Minibinder mutants ranked against a PepSY domain-containing protein

The target is a bacterial PepSY domain-containing protein.

Target sequence: MRLVWLVIAMWGMMGAASAQSATAALQNCLPPREMQEAVASKGVVAPAMAVMTARRQVPNADVVRANLCRSSDTLVYVIMALQKDGRIVQVMIDGSTGRVKSVH

Starting binder sequence: SPIEEFYEFMEWLLGNMIRLAASDAGRARIERFFERFKRVYARIGREGGPDQTLLEFMRRMKAEVGDELERLDRDFRRAQ

Co-folded model of the target and the binder:
Amino acid sequence: MRLVWLVIAMWGMMGAASAQSATAALQNCLPPREMQEAVASKGVVAPAMAVMTARRQVPNADVVRANLCRSSDTLVYVIMALQKDGRIVQVMIDGSTGRVKSVH
Amino acid sequence: SPIEEFYEFMEWLLGNMIRLAASDAGRARIERFFERFKRVYARIGREGGPDQTLLEFMRRMKAEVGDELERLDRDFRRAQ
Repeated sequence: MRLVWLVIAMWGMMGAASAQSATAALQNCLPPREMQEAVASKGVVAPAMAVMTARRQVPNADVVRANLCRSSDTLVYVIMALQKDGRIVQVMIDGSTGRVKSVH
Repeated sequence: SPIEEFYEFMEWLLGNMIRLAASDAGRARIERFFERFKRVYARIGREGGPDQTLLEFMRRMKAEVGDELERLDRDFRRAQ
């Protein structure tokens, strides 16, 4: 009983950390020209592959927005997916590896 | 507006899929989908009026083109 509550609390903390990371990354997103340059130089995975990865991560939501943003010294896809109840889930994907960094 | 931002996202996404398409047939299929998407987008935008929310818009879009988009996404991924 009490162990289940601790697990729920840890999930909440992970969610909050993901929200902070997504918010910070959104403050430093590349404009379309710079994003296209990063894609063309193959410094990041293809945008379509990042979107597909996000869809696999949150299959019951619709991807409605994607940005390529700076987080520290890396480029990160910040992908916004609309849930059926109208909430937005943010999926952060490492631009260079295509791996999921966080889900908010 | 969020609905216009969604259009820009789809234009960007489909444009990148067209550039990365593995075959002429695959590219043409994505192009045809984008033409249908534009028509449906415009119609739902007109029918929903000024108070239409992103959630309502997305529900209507999914009803019209959602299945085709799912098949397109799956087939694009498998071809890569």

All structures and binding effects here are computed rather than measured, and only experiments could confirm them.

The first mutant changes binder phenylalanine 76 to histidine, on helix 3, where the phenyl ring just grazes target Ala48. This is predicted to be very harmful. No reliable bound arrangement emerges, and so marginal a contact does not explain why. The starting design is kept.

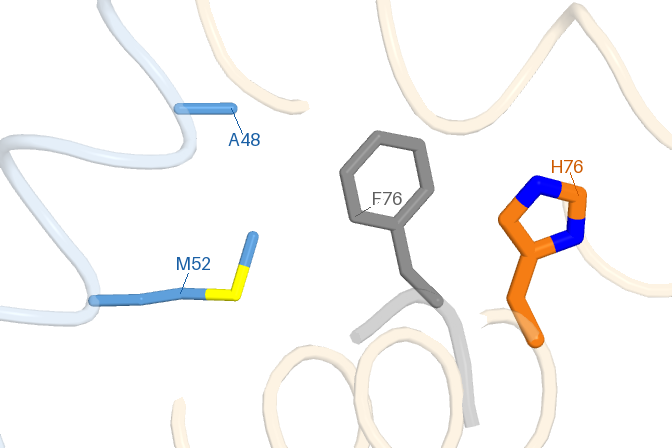
Phenylalanine 76 to histidine near target Ala48 and Met52, with the old side chain gray, the new one orange and target residues blue. In every panel, a dashed line is a polar contact in that particular model; the description keeps to bonds found in a majority of the models.

The next mutant combines leucine 20 to lysine, glutamate 70 to arginine and arginine 77 to alanine. Leu20, on binder helix 1, brushes target Ala46. On helix 3, Glu70 forms a salt bridge with target Arg55, while Arg77 rests on target Met52 near target Arg56. The combination is predicted to be very harmful and is dropped. The binder's placement becomes uncertain. Repulsion between the new Arg70 and target Arg55 could contribute, but the three effects cannot be separated.

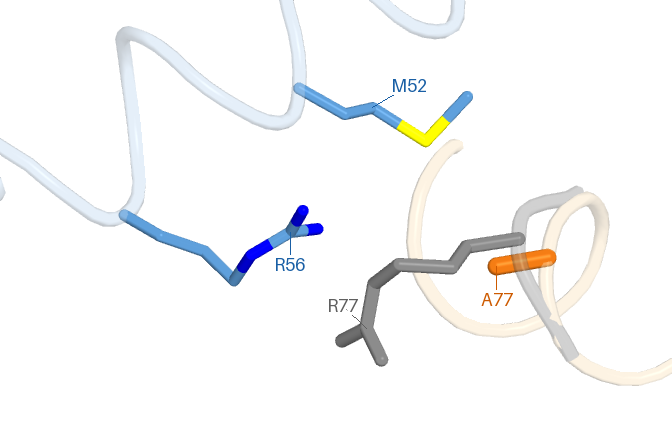
Arginine 77 to alanine, with target Met52 and Arg56.

Leucine 54 to histidine alters a helix 3 residue that sits against target Leu82. The prediction is that this is strongly harmful, with no dependable model of the complex. A polar ring is probably a poor partner for the target's aliphatic side chain, and Leu54 stays.

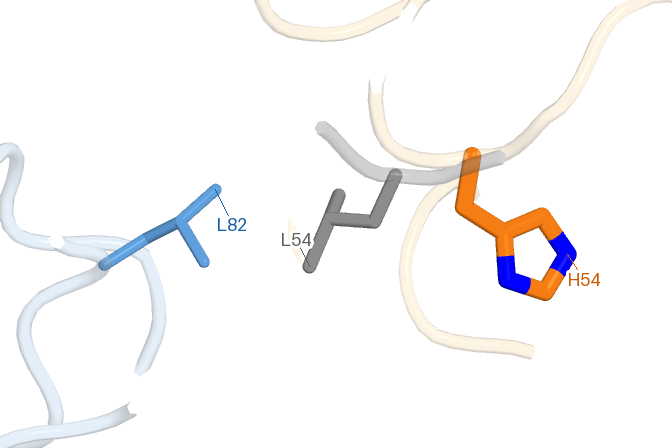
Leucine 54 to histidine beside target Leu82.

Binder Lys62, on helix 3, lies along target Asp62 and forms a salt bridge with it. Changing lysine 62 to asparagine is predicted to be very harmful. The mutant cannot be placed with confidence, perhaps because the short, neutral amide has neither the reach nor the charge of lysine.

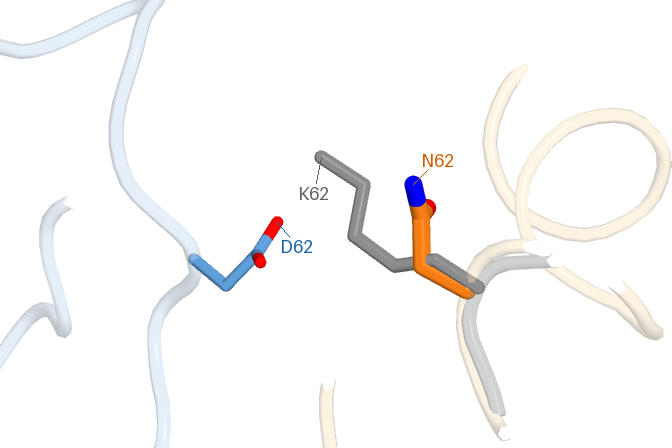
Lysine 62 to asparagine beside target Asp62.

Again from the starting design, lysine 62 to glutamine puts a longer amide at the same salt bridge with target Asp62. This too is predicted to be very harmful, leaving the complex unresolved. The extra length brings no rescue, which suggests that the positive charge matters.

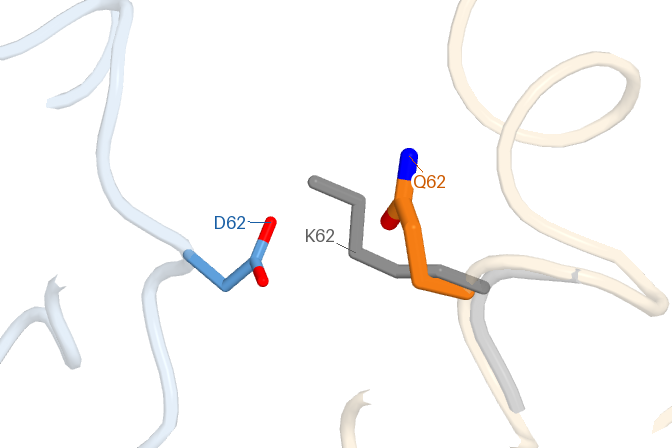
Lysine 62 to glutamine beside target Asp62.

Aspartate 73 to valine replaces a helix 3 carboxylate that pairs with target Arg55. In the starting design, the change is predicted to be highly harmful and is not kept. No trustworthy binding geometry results, so this version of the interface may depend on the salt bridge.

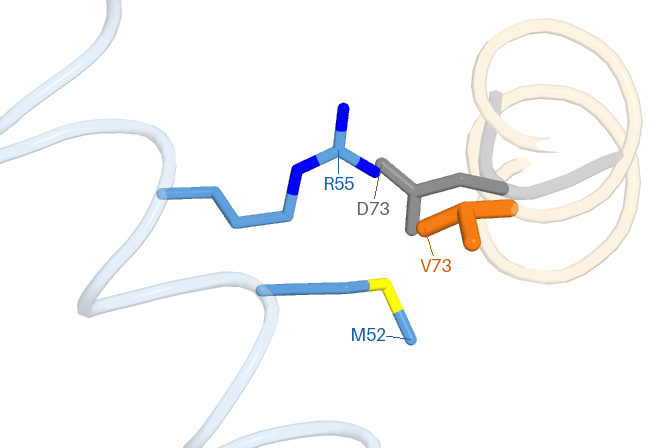
Aspartate 73 to valine, with target Met52 and Arg55.

Tyrosine 7 to phenylalanine, leucine 55 to alanine and methionine 58 to tyrosine come together. Binder Tyr7, on helix 1, has no lasting target contact. On helix 3, Leu55 meets target Leu82 and Gly86, and Met58 meets target Asp62, Val64 and Leu82. The set is predicted to be very harmful and is discarded. The binder finds no convincing position, possibly because packing around target Leu82 is disturbed, though no single change can be blamed.

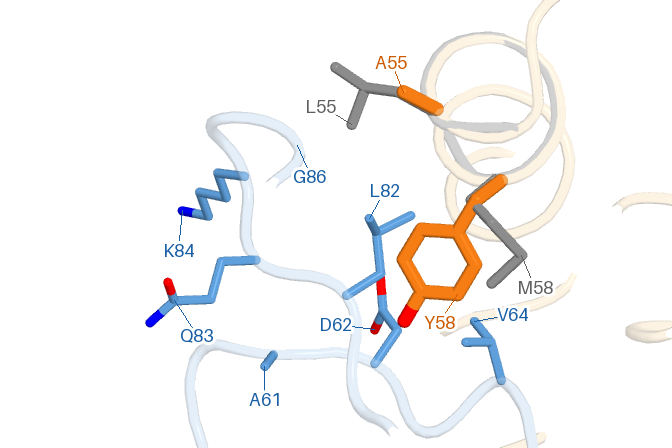
Methionine 58 to tyrosine and leucine 55 to alanine, with target Asp62, Val64, Leu82 and Gly86.

Arginine 77 to valine changes the helix 3 residue that leans on target Met52 with its charge near target Arg56. It is predicted to be very helpful, and this mutant becomes the best design so far. Val77 nestles against target Ala48, Met49 and Met52. Binder Leu13 gains contact with target Pro47, and binder Met17 with target Ala48, while binder Met58 leaves target Asp62 and binder Glu70 loses its salt bridge. Valine likely suits this nonpolar helical patch while also removing the repulsion between two arginines.

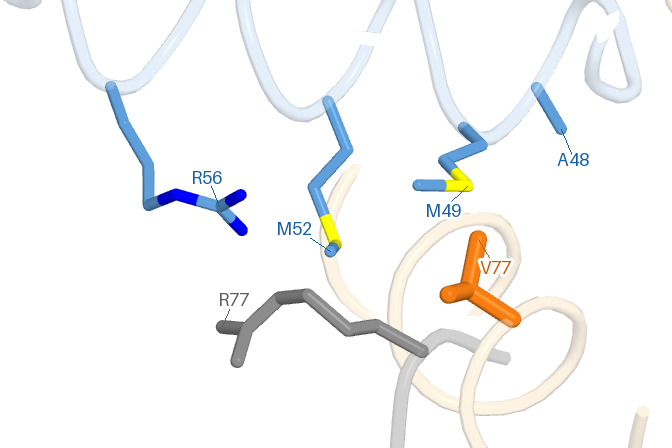
Arginine 77 to valine, with target Ala48, Met49, Met52 and Arg56.

With Val77 carried forward, the next change is phenylalanine 9 to tyrosine. This helix 1 ring contacts target Val51 and the target strand from Val63 to Ala66. The added hydroxyl is predicted to be very harmful, and no reliable complex forms in the model. The site may have no room or hydrogen bond partner for it, so Phe9 stays.

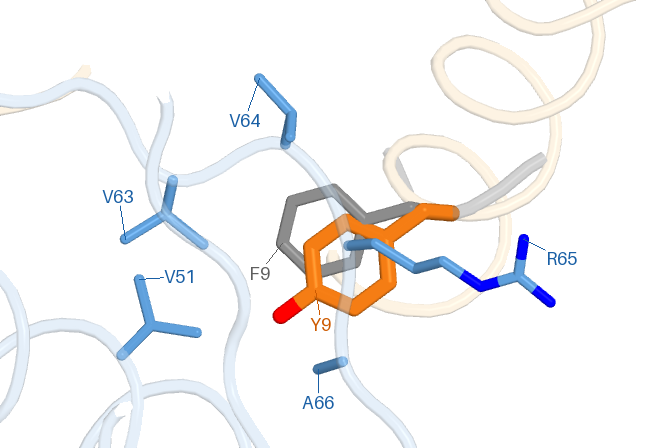
Phenylalanine 9 to tyrosine among target Val51, Val63, Val64, Arg65 and Ala66.

Lysine 62 to tyrosine swaps the binder's charged partner of target Asp62 for an aromatic ring. A strongly harmful effect is predicted, with the binding geometry left in doubt. As with both amides, the missing positive charge is the likely cause.

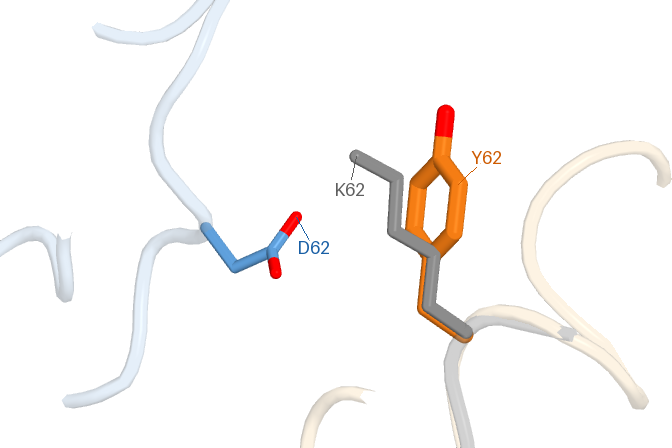
Lysine 62 to tyrosine beside target Asp62.

Leucine 13 to phenylalanine enlarges a helix 1 residue tucked against target Pro47, Ala48 and Val51. This is predicted to be very harmful and is set aside. The binder shifts and Phe13 has no consistent contact, while binder Phe9 loses target Val51 and binder Met17 loses target Ala48. The ring is probably too bulky for the space leucine fills.

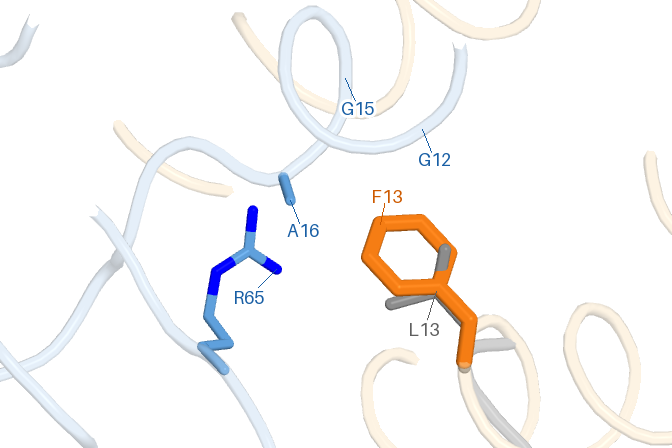
Leucine 13 to phenylalanine in overlaid binders, with target Gly12, Gly15, Ala16 and Arg65.

In the best design so far, binder Glu70 only skims target Arg55. Changing glutamate 70 to tryptophan is predicted to be very harmful. The binder moves, and Trp70 finds no stable partner. Binder Leu13, Lys62 and Val77 lose their packing against target Val51, Asp62 and Met52, respectively. An acid near target Arg55 may help orient the binder even without a persistent salt bridge, or the indole may simply not fit.

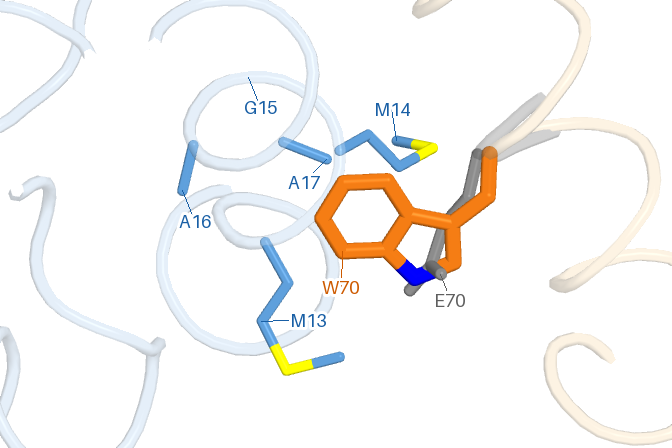
Glutamate 70 to tryptophan in overlaid binders, with target Met13 through Ala17.

Tryptophan 12 to methionine replaces the helix 1 ring that spans target Met35, Pro47 and Ala66. The change is predicted to be highly harmful, and Trp12 is retained. The mutant has no well-defined placement, presumably because a slim, flexible chain cannot cover the surface that the broad indole does.

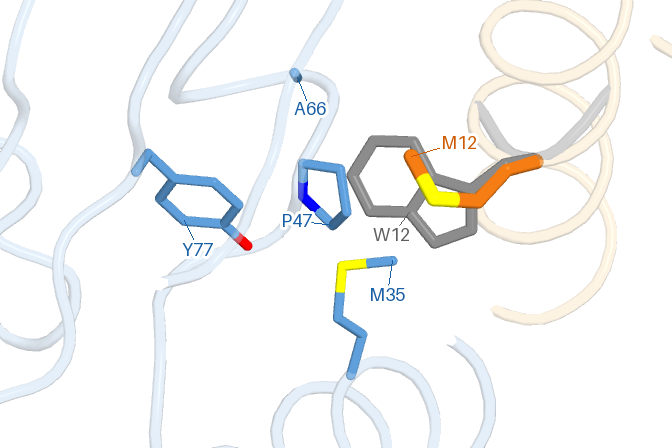
Tryptophan 12 to methionine, with target Met35, Pro47, Ala66 and Tyr77.

Another mutant joins asparagine 16 to aspartate, methionine 58 to tyrosine and arginine 74 to glutamate. Binder Asn16, on helix 1, touches target Pro47. On helix 3, Met58 touches target Val64 and Leu82, and Arg74 touches target Met52. Together the changes are predicted to be harmful and are not kept. Asp16 and Tyr58 preserve their predecessors' contacts, but Glu74 makes no regular contact, and binder Leu54 comes away from target Leu82. The lost packing may account for the result, without singling out one change.

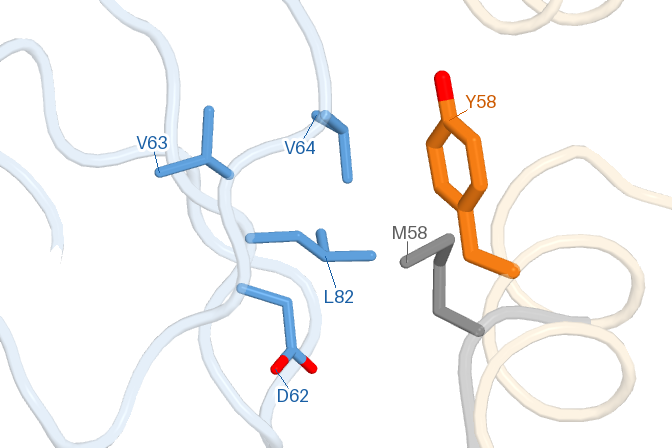
Methionine 58 to tyrosine, with target Asp62, Val63, Val64 and Leu82.

Asparagine 16 to threonine changes that neighbor of target Pro47 on its own. It is predicted to be very harmful, and the model gives no dependable bound position. Threonine's branched side chain may sit poorly in the helix or lack the amide's reach, though the contact alone does not settle this.

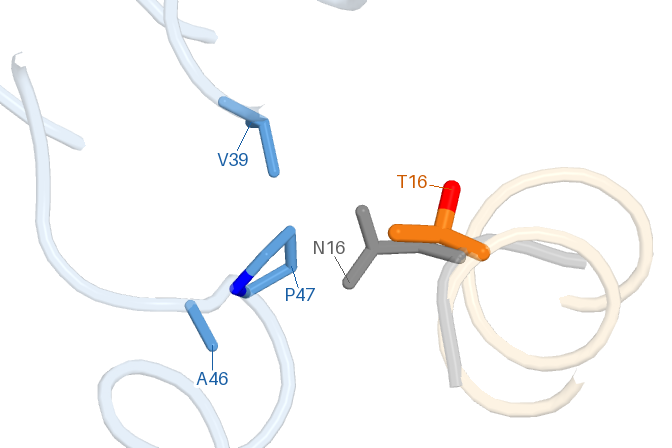
Asparagine 16 to threonine near target Val39, Ala46 and Pro47.

Binder Leu55 now lies against target Leu82, Lys84 and Gly86. Leucine 55 to tryptophan is predicted to be harmful, so leucine stays. Trp55 still meets target Leu82 and hydrogen bonds to the backbone of target Lys84, but its packing with Lys84 and Gly86 is gone. A close fit at this turn seems to be worth more than the added bond.

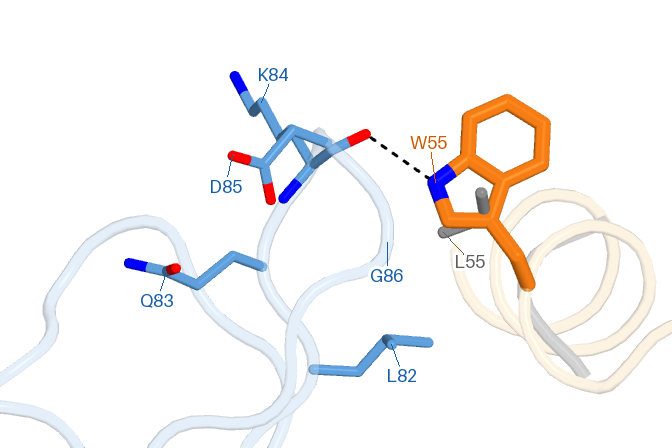
Leucine 55 to tryptophan, with target Leu82 through Gly86.

Aspartate 73 to valine is now made with Val77 present, again removing a salt bridge to target Arg55. Here it is predicted to be helpful, giving a new best design so far. Val73 settles against target Ala48 and Met52. The same change was very harmful beside Arg77, so the two valines, one helical turn apart, probably form a shared nonpolar surface that repays the lost charge pair.

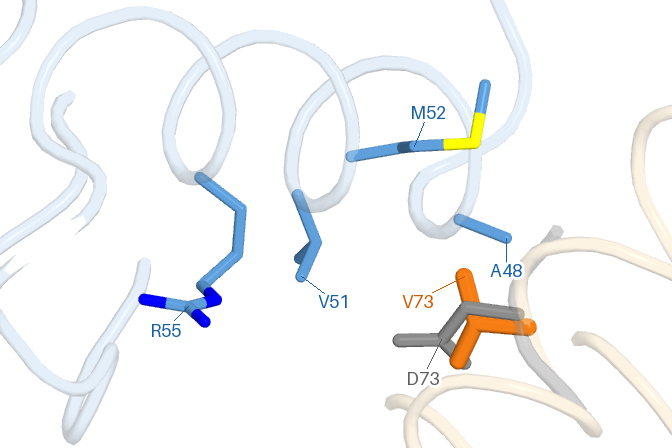
Aspartate 73 to valine, with target Ala48, Val51, Met52 and Arg55.

Leucine 20 to glutamate, arginine 74 to glutamate and phenylalanine 76 to histidine are added to the design with both valines. Binder Leu20 grazes target Val39 and Ala46, binder Arg74 grazes target Met52, and binder Phe76 rests on target Ala48. The trio is predicted to be helpful and is kept. The new contacts are all faint: Glu20 with target Val39, Ala46 and Pro47, Glu74 with target Met52, and His76 with target Ala48. They do not explain the gain, although a more negative binder may suit the target's nearby arginines. His76, very harmful in the starting design, is tolerated in this company, but no one change can take the credit.

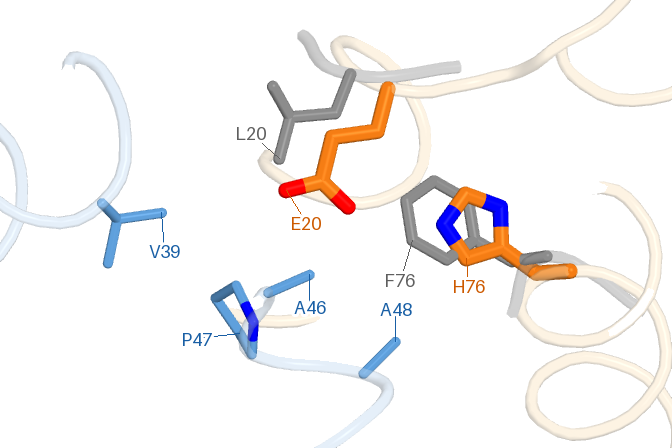
Leucine 20 to glutamate and phenylalanine 76 to histidine, with target Val39, Ala46, Pro47 and Ala48.

This last mutant is the best overall, ranking far above the start with a confidently predicted interface. It carries Glu20, Val73, Glu74, His76 and Val77.

Final binder sequence: SPIEEFYEFMEWLLGNMIREAASDAGRARIERFFERFKRVYARIGREGGPDQTLLEFMRRMKAEVGDELERLVEDHVRAQ

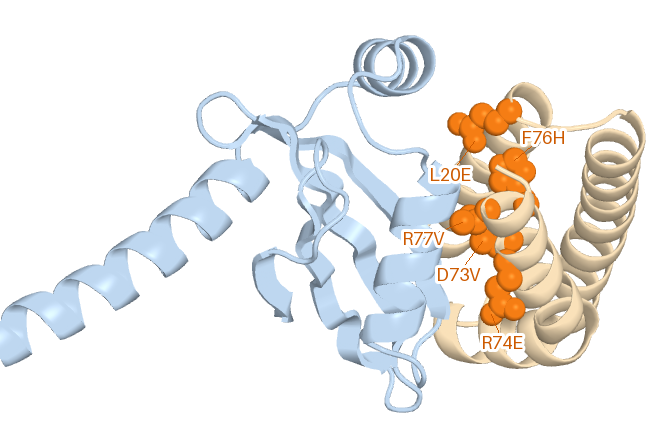
The final complex, with the target pale blue, the binder pale orange and side chains that differ from the start as orange spheres.

The predictions favor a binder that covers this target's nonpolar surface with closely sized side chains. On helix 1, that means Phe9 against target Val51 and the Val63 to Ala66 strand, a broad Trp12 over target Met35 and Pro47, and a compact Leu13 at target Pro47, Ala48 and Val51. Binder Asn16 is also favored, and both it and Trp12 hydrogen bond to target Gln36 in the final model. On helix 3, Leu54, Leu55 and Met58 gather around target Leu82, while valine at 77 suits target Ala48, Met49 and Met52. Valine at 73 is favored only once Val77 is present.

Around this core, the predictions favor complementary charges: binder Lys62 for target Asp62 and binder Glu70 for target Arg55, with the unvaried binder Glu5 pairing with target Arg65. They argue against arginine at binder position 77, a neutral residue at 62, added polarity at 9 or 54, a slimmer side chain at 12, and bulky rings at 13, 55 or 70. They also favor retesting a rejected change after its neighbors change, since its computed effect can reverse.